Designing a minibinder against a YfiR family protein

How does a small helical protein cover a greasy surface without stranding the polar groups in and around it? The target here, a YfiR family protein from Cytophagales, poses that problem. Its site combines helices and a strand rich in valine, leucine and phenylalanine with serine, lysine and arginine side chains that need partners or water.

The target sequence, possibly a single domain: MKKLVYSLFFLFSVIHFSNAQTTNYQVYSVFVVSIAKYSSWPQSDAKEFKITVLGKSKVYDELLKTTANKDIQGRKFQVTQSEEIPKDEPQIIYVSDGRSSQLNEIVKAYAGRPVMIIAEREGLFKKGANFSFVVLDNNALRFDINRKELDNRQIRISQNLVSLANETI

The 78-residue starting binder: DEFSIEDFIFILLMLIMASDDDEEREAIKRILRALFARFRSSEGSGGSSRERRAERRLYALLDEYLDLNDDEAEAEQQ

The two are predicted to dock like this:
């Protein structure tokens, strides 16, 4: 019942506020969770599914809401925000728009490691992020995929995610 | 147009993919069916071959994405 109320409230909010900046972050948080659920990481001893948001983004608060009371592969979500590139190995690093200049450093630091890099700023999938978000000309929110870099990180993704992408390389 | 039905459908499909709850997914599917029924009723007033093609694409999209649970096994094999 409570989850259904949250889902219906979220849908209502998207319908009525879809042009607001805050609405974009709500949608981005759903994209992150959906991507996570339709992806596979190599086996690990990690006790939680860790998402680290690098830098300030409203997506952090939205991810806390979207992951609340959800499981993934038998793990609870752990969502944290960091001002520094993490030293551990989270399942996902979310690169906020304001930290886009650090992408190359992150890609190098985690080269070949099973850490998915999702970038908020458009076009960063071409620079080594595994996913980056994009706003199309009709204001539609979509994502782009760097499948070559996912393969390098041994992260598999559902063909359904590929079908939903705006662009895949 | 400021509102895109395809964008709204995309978001609803992503919500289904993010959901842990069958009841939640079914509620979202009911919303999708209601929106699609409204889209089909507007066809009766417009009737062009272009509109019919867009409707068929929308049906195909809904059918494919409403069955996303059946396609989860494919991700593990790729």
């Amino acid at each position: 019942m409570k989850k259904l109320v949250y889902s219906l409230f979220f849908l209502f909010s998207v319908i009525h506020f879809s042009n607001a900046q805050t609405t974009n972050y709500q949608v981005y948080s759903v994209f992150v969770v959906s991507i996570a659920k339709y992806s596979s990481w190599p086996q690990s001893d990690a006790k939680e599914f860790k998402i680290t948001v690098l830098g300030k983004s409203k997506v952090y608060d939205e991810l806390l809401k979207t992951t609340a009371n959800k499981d993934i592969q038998g793990r609870k979500f752990q969502v944290t925000q960091s001002e520094e590139i993490p030293k551990d190995e989270p399942q996902i690093i979310y690169v906020s728009d304001g930290r886009s200049s650090q992408l190359n450093e992150i890609v190098k630091a985690y080269a070949g490691r099973p850490v998915m890099i999702i970038a908020e700023r458009e076009g960063l999938f071409k620079k080594g992020a595994n996913f980056s978000f994009v706003v199309l000309d009709n204001n539609a929110l979509r994502f782009d995929i760097n499948r070559k870099e996912l393969d390098n990180r041994q992260i598999r993704i559902s063909q359904n995610l590929v079908s939903l992408a705006n662009e895949t390389i | 147009d400021e509102f895109s039905i395809e964008d709204f459908i995309f978001i609803l499909l992503m919500l289904i993919m993010a959901s842990d709850d069958d009841e939640e997914r079914e509620a979202i599917k009911r919303i999708l069916r209601a929106l699609f029924a409204r889209f089909r009723s507007s066809e009766g007033s417009g009737g062009s071959s272009r509109e019919r093609r867009a409707e068929r694409r929308l049906y195909a999209l809904l059918d494919e994405y409403l069955d996303l649970n059946d396609d989860e096994a494919e991700a593990e094999q790729q």

Every structure and binding effect described here is computed, and none is measured. Each mutant is built on the running best, initially the starting binder, whose first helix supplies most of the contacts. Mutations always refer to the binder.

1. The first mutant combines Leu15→Tyr and Gln78→Tyr, and binding is predicted to stay about the same. Leu15, on the first helix, packs against the target's Phe10, Leu11 and Val30. Tyrosine keeps Val30 and exchanges the others for a hydrogen bond to the target's Gln26, apparently an even trade. Position 78 makes no lasting contact either way.

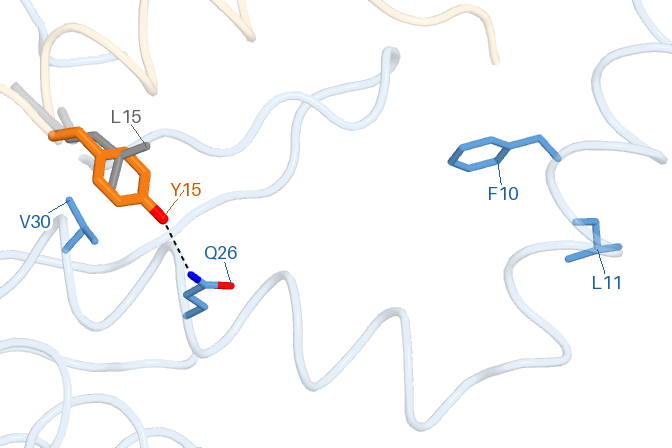
Leu15→Tyr beside the target's Phe10, Leu11, Gln26 and Val30, with the old side chain gray, the new one orange and target residues blue. These views use one predicted model apiece and draw its polar contacts as dashes; only those that persist from model to model count as bonds in the text.

2. As far as predicted binding goes, Ala75→Pro with Gln78→Asn is neutral. Both positions lie at the binder's far end and have no steady partner before or after, which may explain why even a helix-breaking proline is tolerated.

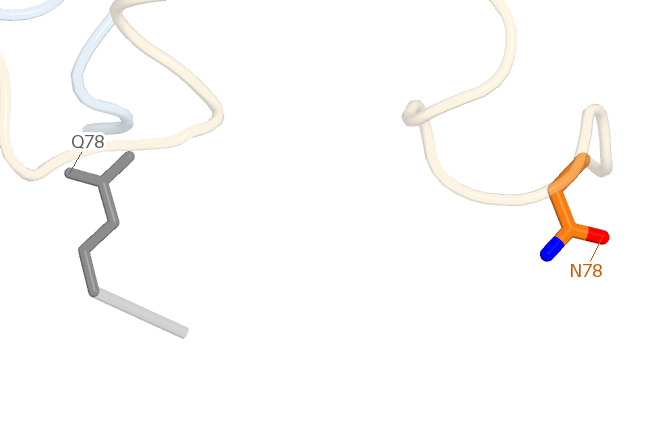
Gln78→Asn, with the old binder overlaid on the new pose and no target residue near enough to draw.

3. Against the running best, Phe10→Met with Glu74→His lowers predicted affinity, and the model cannot place the mutant reliably. The binder's Phe10 nestles among the target's Phe31, Arg142, Phe143 and Leu164, while Glu74 has no steady partner. The likelier culprit is therefore methionine, a flexible chain replacing a broad, rigid ring.

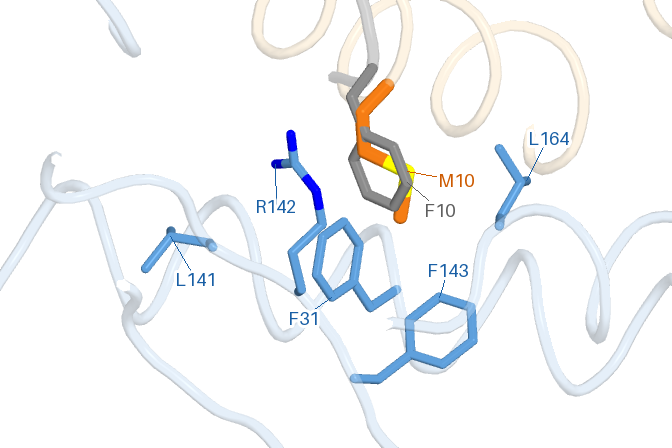
Phe10→Met among the target's Phe31, Leu141, Arg142, Phe143 and Leu164.

4. The modeled effect of Phe10→Tyr, Leu15→Glu, Asp20→Gln and Ala75→Leu is a large loss of binding, with no trustworthy pose. Tyrosine brings a hydroxyl to a mostly nonpolar pocket, and glutamate puts charge where leucine met hydrophobic residues. Glutamine removes the charge behind Asp20's salt bridge to the target's Lys37. Any of these could contribute; position 75 had no contact to lose.

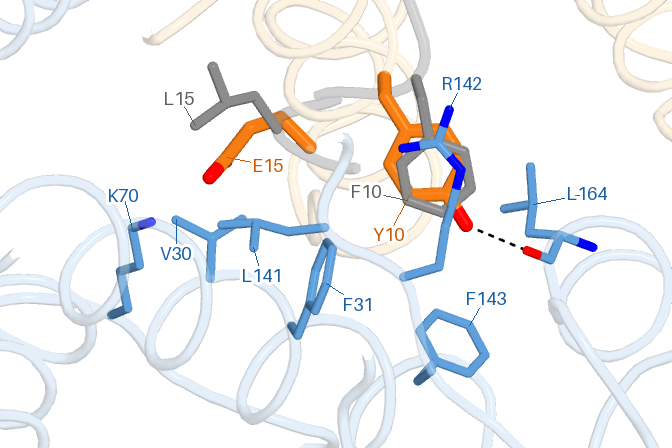
Phe10→Tyr and Leu15→Glu with the target's Val30, Phe31, Arg142, Phe143 and Leu164.

5. For this binder, Asp7→Ile with Met17→Gln is predicted to hinder binding severely. Isoleucine cannot replace Asp7's salt bridge to the target's Arg142. Further along the first helix, a polar amide takes over from a methionine that lay against the target's Tyr38, Leu161 and Leu164. With no dependable pose, the blame cannot be divided.

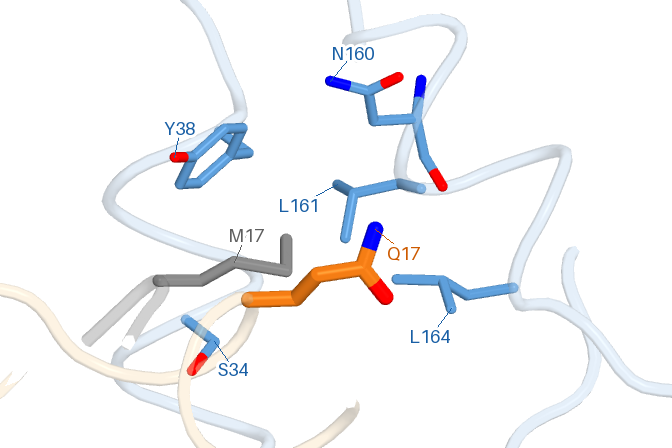
Met17→Gln overlaid on the earlier pose, near the target's Tyr38, Leu161 and Leu164.

6. Asp1→Ser with Phe8→Gln seems, in the model, to help binding, and this mutant becomes the running best. Serine hydrogen-bonds to the target's Asn139, where aspartate had no steady partner. Position 8 gives up its packing on the target's Ile15, while the binder's unchanged Phe3 settles against the target's Leu141. The gain may come from repositioning the binder's N-terminus along the target strand.

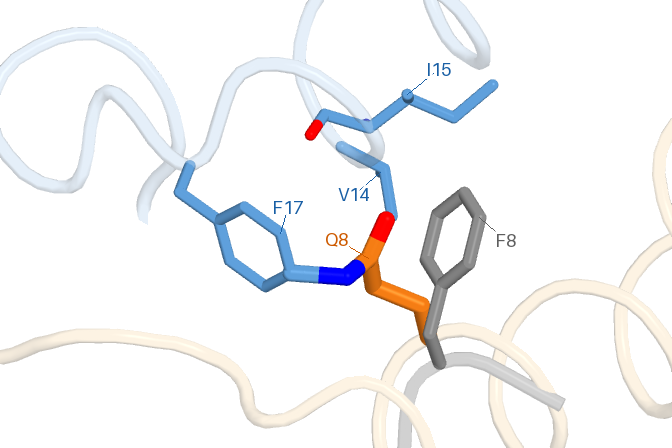
Phe8→Gln near the target's Val14, Ile15 and Phe17.

7. Next come Glu6→Lys, Ala18→Leu and Asp21→Ser, which appear in the calculation to impair binding greatly. No convincing pose emerges. Glu6 forms a salt bridge with the target's Arg142, so lysine would turn attraction into repulsion. Leucine may also fit poorly where alanine met the target's Val33 and Ser34. Asp21 had no steady contact.

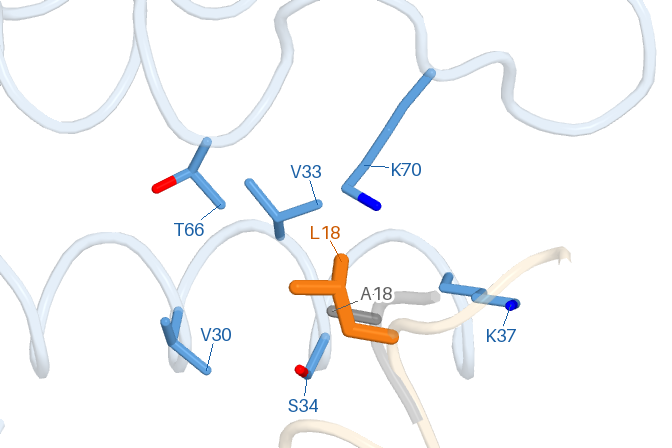
Ala18→Leu near the target's Val30, Val33, Ser34 and Lys37.

8. Where predicted binding is concerned, the set Ser1→Phe, Phe3→Met, Gln8→Trp and Glu23→Ser is detrimental. Phe1 finds the target's Ala20, and Trp8 its Val14 and Ile15. But the bond to target Asn139 goes, Met3 leaves target Leu141 and only brushes Val14, and position 23 loses a faint contact. Extra hydrophobic packing elsewhere seems a poor substitute for holding the strand.

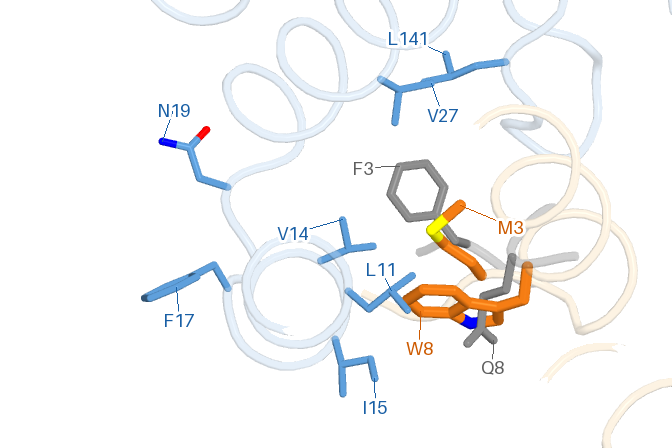
Phe3→Met and Gln8→Trp with the target's Val14, Ile15, Val27 and Leu141.

9. Relative to the running best, Asp7→Gln, Met14→His and Gln77→Ile raise predicted affinity, and all are carried forward. Gln7 trades the salt bridge for hydrogen bonds to the target's Arg142 and Leu141 backbone, and packs on its Ala140 and Leu141. An amide can both donate and accept, which suits a strand edge. His14 keeps methionine's contacts with target Phe31 and Phe143, and both packs against and hydrogen-bonds to Ser34, previously bonded through the backbone. Ile77 stays clear of the target.

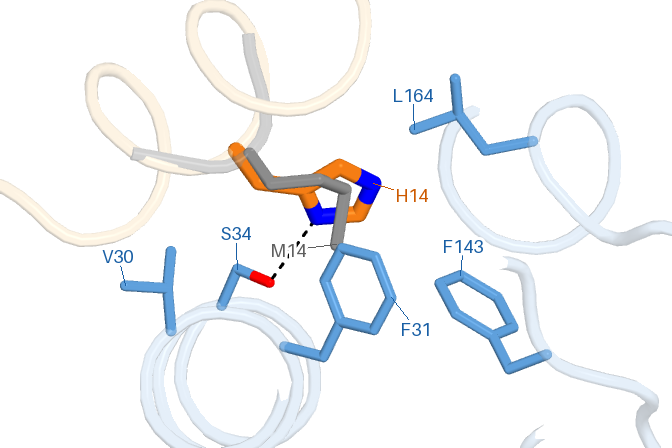
Met14→His among the target's Phe31, Ser34 and Phe143.

10. With Ala27→Glu and Gln78→Asn, computed target engagement is comparable to the running best. Glu27, on the second helix, reaches the target's Leu8, but a charged side chain probably gains little from a leucine. Position 78 again has no partner.

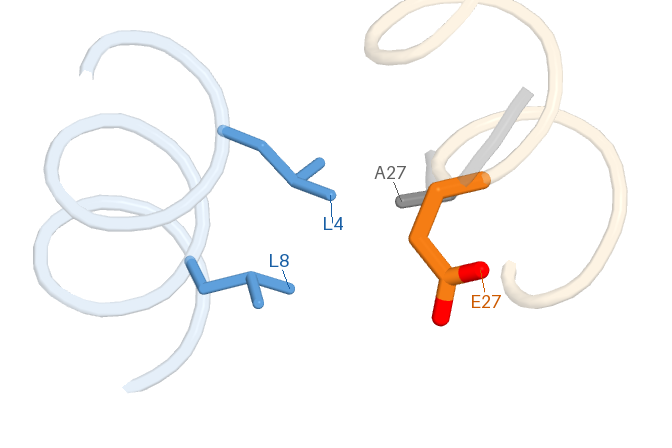
Ala27→Glu near the target's Leu4 and Leu8.

11. The combination Phe3→Tyr, Gln7→Asp and Tyr65→Phe hinders binding in the prediction. Tyr3 keeps the target's Leu141 but swaps packing on its Thr23 and Val27 for a hydrogen bond to Asn24. Asp7 regains the salt bridge to target Arg142 and loses the strand backbone, while the binder's Glu6 loses its own bridge; perhaps the acids compete. Phe65's new packing on target Tyr38 and Asn160 does not rescue the mutant.

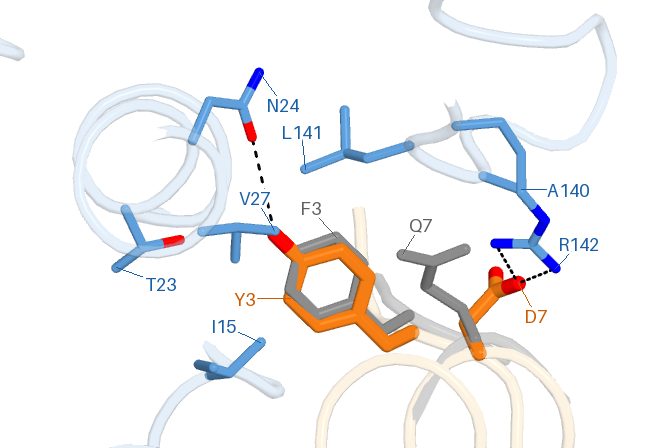
Phe3→Tyr and Gln7→Asp with the target's Thr23, Asn24, Val27, Leu141 and Arg142.

12. His14→Met, Leu15→Met and Tyr65→Leu together seem to matter little for modeled binding. Met14 covers the target's Phe31 and Phe143 and bonds to its Ser34 through the backbone. Met15 keeps only target Val30, and position 65 has no steady contact. This hints that Gln7 mattered more than His14 in mutant 9, though neither is tested alone.

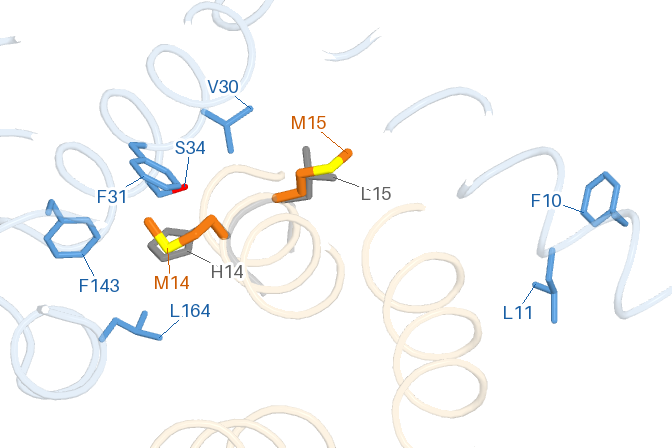
His14→Met and Leu15→Met near the target's Val30, Phe31, Ser34 and Phe143.

13. Modeled here are Ser1→Asn, Glu2→Asp, Glu6→Met and Gln7→Arg, and they appear to impair binding badly, leaving the pose uncertain. Positions 1 and 2 had little contact to lose. Methionine, however, removes the acid paired with the target's Arg142, and arginine sets a like charge beside it, a plausible source of trouble.

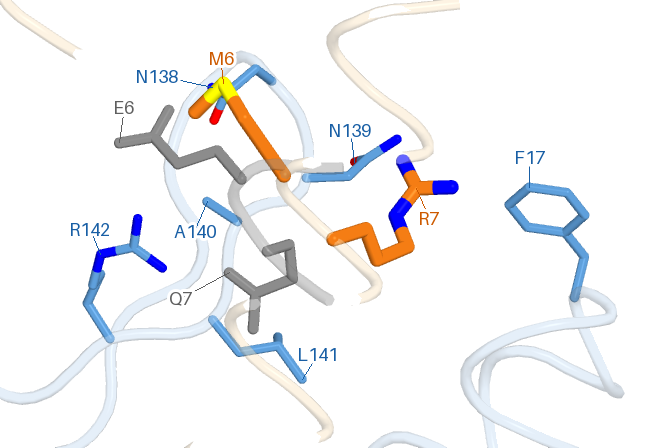
Gln7→Arg and Glu6→Met overlaid on the earlier pose, beside the target's Ala140, Leu141 and Arg142.

14. For predicted binding, Ser1→Gln, Glu6→Arg, His14→Asn and Ile31→Arg are strongly detrimental, and the model settles on no clear pose. Once more a positive charge replaces the partner of the target's Arg142. Asparagine probably covers target Phe31 and Phe143 less well than histidine or methionine, and Arg31 adds charge where isoleucine grazed target Leu11 and Ile15.

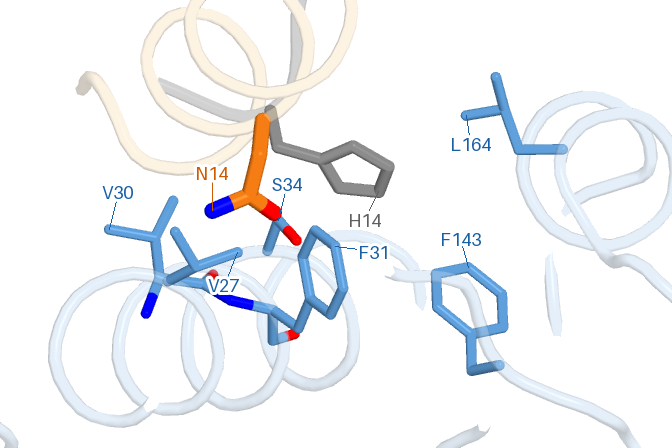
His14→Asn overlaid on the earlier pose, near the target's Phe31, Ser34 and Phe143.

15. Taking the running best as baseline, Leu15→Gln, Ala18→Ile, Ala27→Glu and Leu61→Val raise predicted affinity and are all kept. Ile18 extends alanine's contacts to the target's Val30 and Lys70, and its backbone hydrogen-bonds to target Lys37. Gln15 retains only target Val30, and Glu27 just grazes target Leu8. On the third helix, Val61 adds target Asn160 to its contact with Leu164. The binder's Arg57, Glu64 and Tyr65 gain hydrogen bonds to the target's Ser163 backbone, Asn160 and Tyr38, respectively. A better fit at 18 and a closer third helix could both contribute.

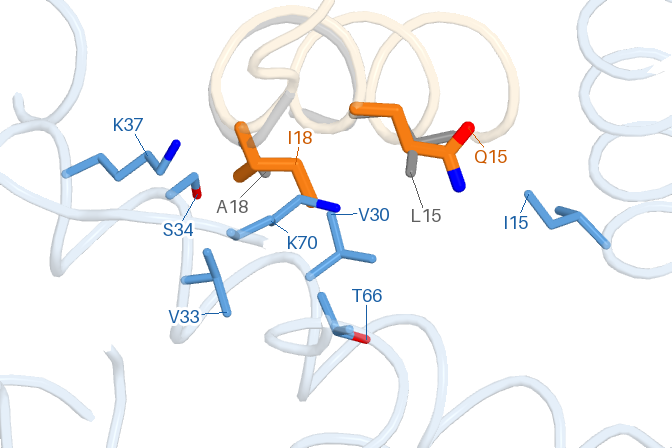
Ala18→Ile and Leu15→Gln with the target's Val30, Val33, Ser34, Lys37 and Lys70.

16. Under Ile18→Gln, Asp21→Tyr, Ile31→Val and Glu64→Asn, computed engagement falls far below the running best, with no reliable placement. Glutamine puts a polar group against the target's Val30 and Val33, and the shorter Asn64 may miss target Asn160. Positions 21 and 31 had little or no contact. Since leucine at 18 also featured in a large loss, shape may count there alongside hydrophobicity.

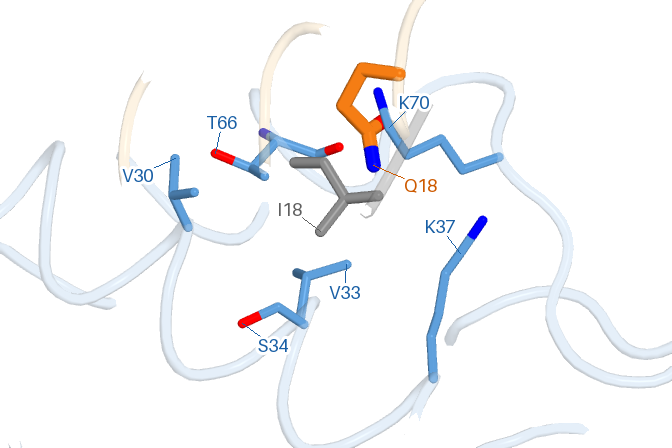
Ile18→Gln overlaid on the earlier pose, near the target's Val30, Val33, Ser34 and Lys70.

17. For this binder, Arg50→His, Ala60→Gly and Ala75→Pro are predicted to be binding-neutral. None of the original residues holds the target. His50 merely skims the target's Asn166, and the binder's Glu24 picks up target Leu4, apparently too peripheral to matter.

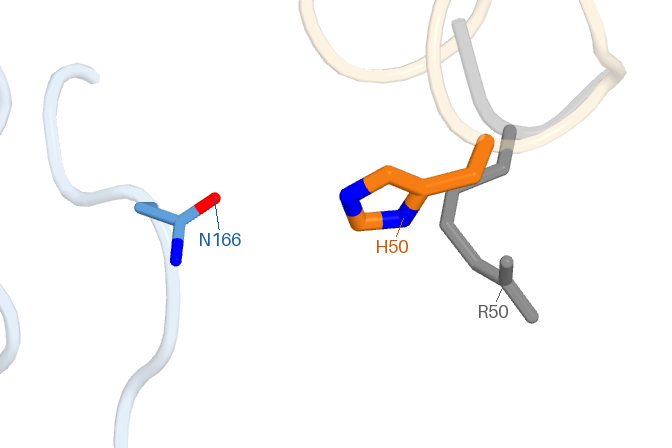
Arg50→His beside the target's Asn166.

18. Glu2→Gln, Glu27→Leu, Ile31→Tyr and Arg57→Asn seem to make little difference to computed binding. Leu27 packs on the target's Ser7, and Tyr31 on its Leu11 and Ile15, while position 2 remains marginal. Asn57 still touches target Ser163 but loses arginine's hydrogen bonds to the backbone there and at Ala165. Gains and losses may cancel.

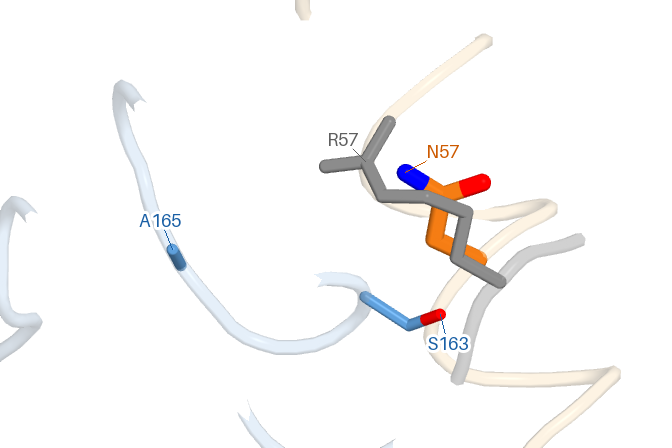
Arg57→Asn near the target's Ser163 and Ala165.

The best design overall is mutant 15, which also carries the mutations from mutants 6 and 9. It is predicted to bind far better than the starting binder, with a confidently modeled interface.

Its sequence: SEFSIEQQIFILLHQIMISDDDEEREEIKRILRALFARFRSSEGSGGSSRERRAERRLYAVLDEYLDLNDDEAEAEIQ

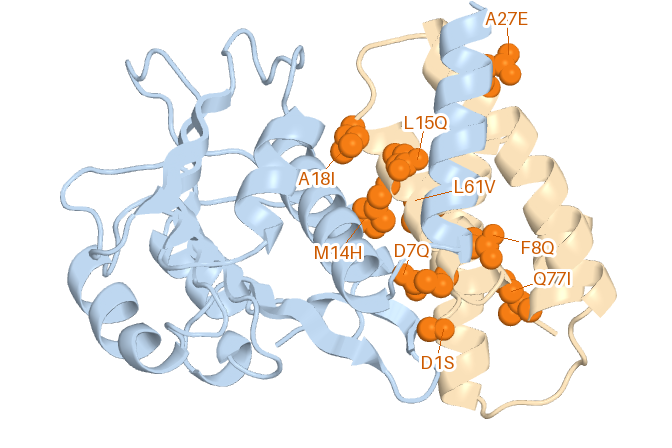
The final complex, with the target pale blue, the binder pale orange and side chains that differ from the start shown as orange spheres.

What does this target want? Mutations came in groups, so each preference is an inference. The predictions favor a first helix with a nonpolar core: phenylalanine at binder position 10 against target Phe31 and Leu164, histidine or methionine at 14 against Phe31 and Phe143, methionine at 17 against Tyr38 and Leu164, and isoleucine at 18 over Val30 and Val33. Binder position 15 is more forgiving, accepting leucine, tyrosine, methionine or glutamine.

Around that core, they favor the binder's Phe3 on target Leu141, Glu6 opposite target Arg142, Gln7 bonded to the strand backbone and Asp20 paired with target Lys37. On the binder's third helix, a compact Val61 accompanies hydrogen bonds from Glu64 and Tyr65, while the C-terminal tail seems to offer little.

The predictions argue against positive charge facing the target's Arg142, replacing the binder's phenylalanines at 3 and 10, and putting amides at 14, 17 or 18. Added bulk against the target's N-terminal helix brings no clear predicted reward.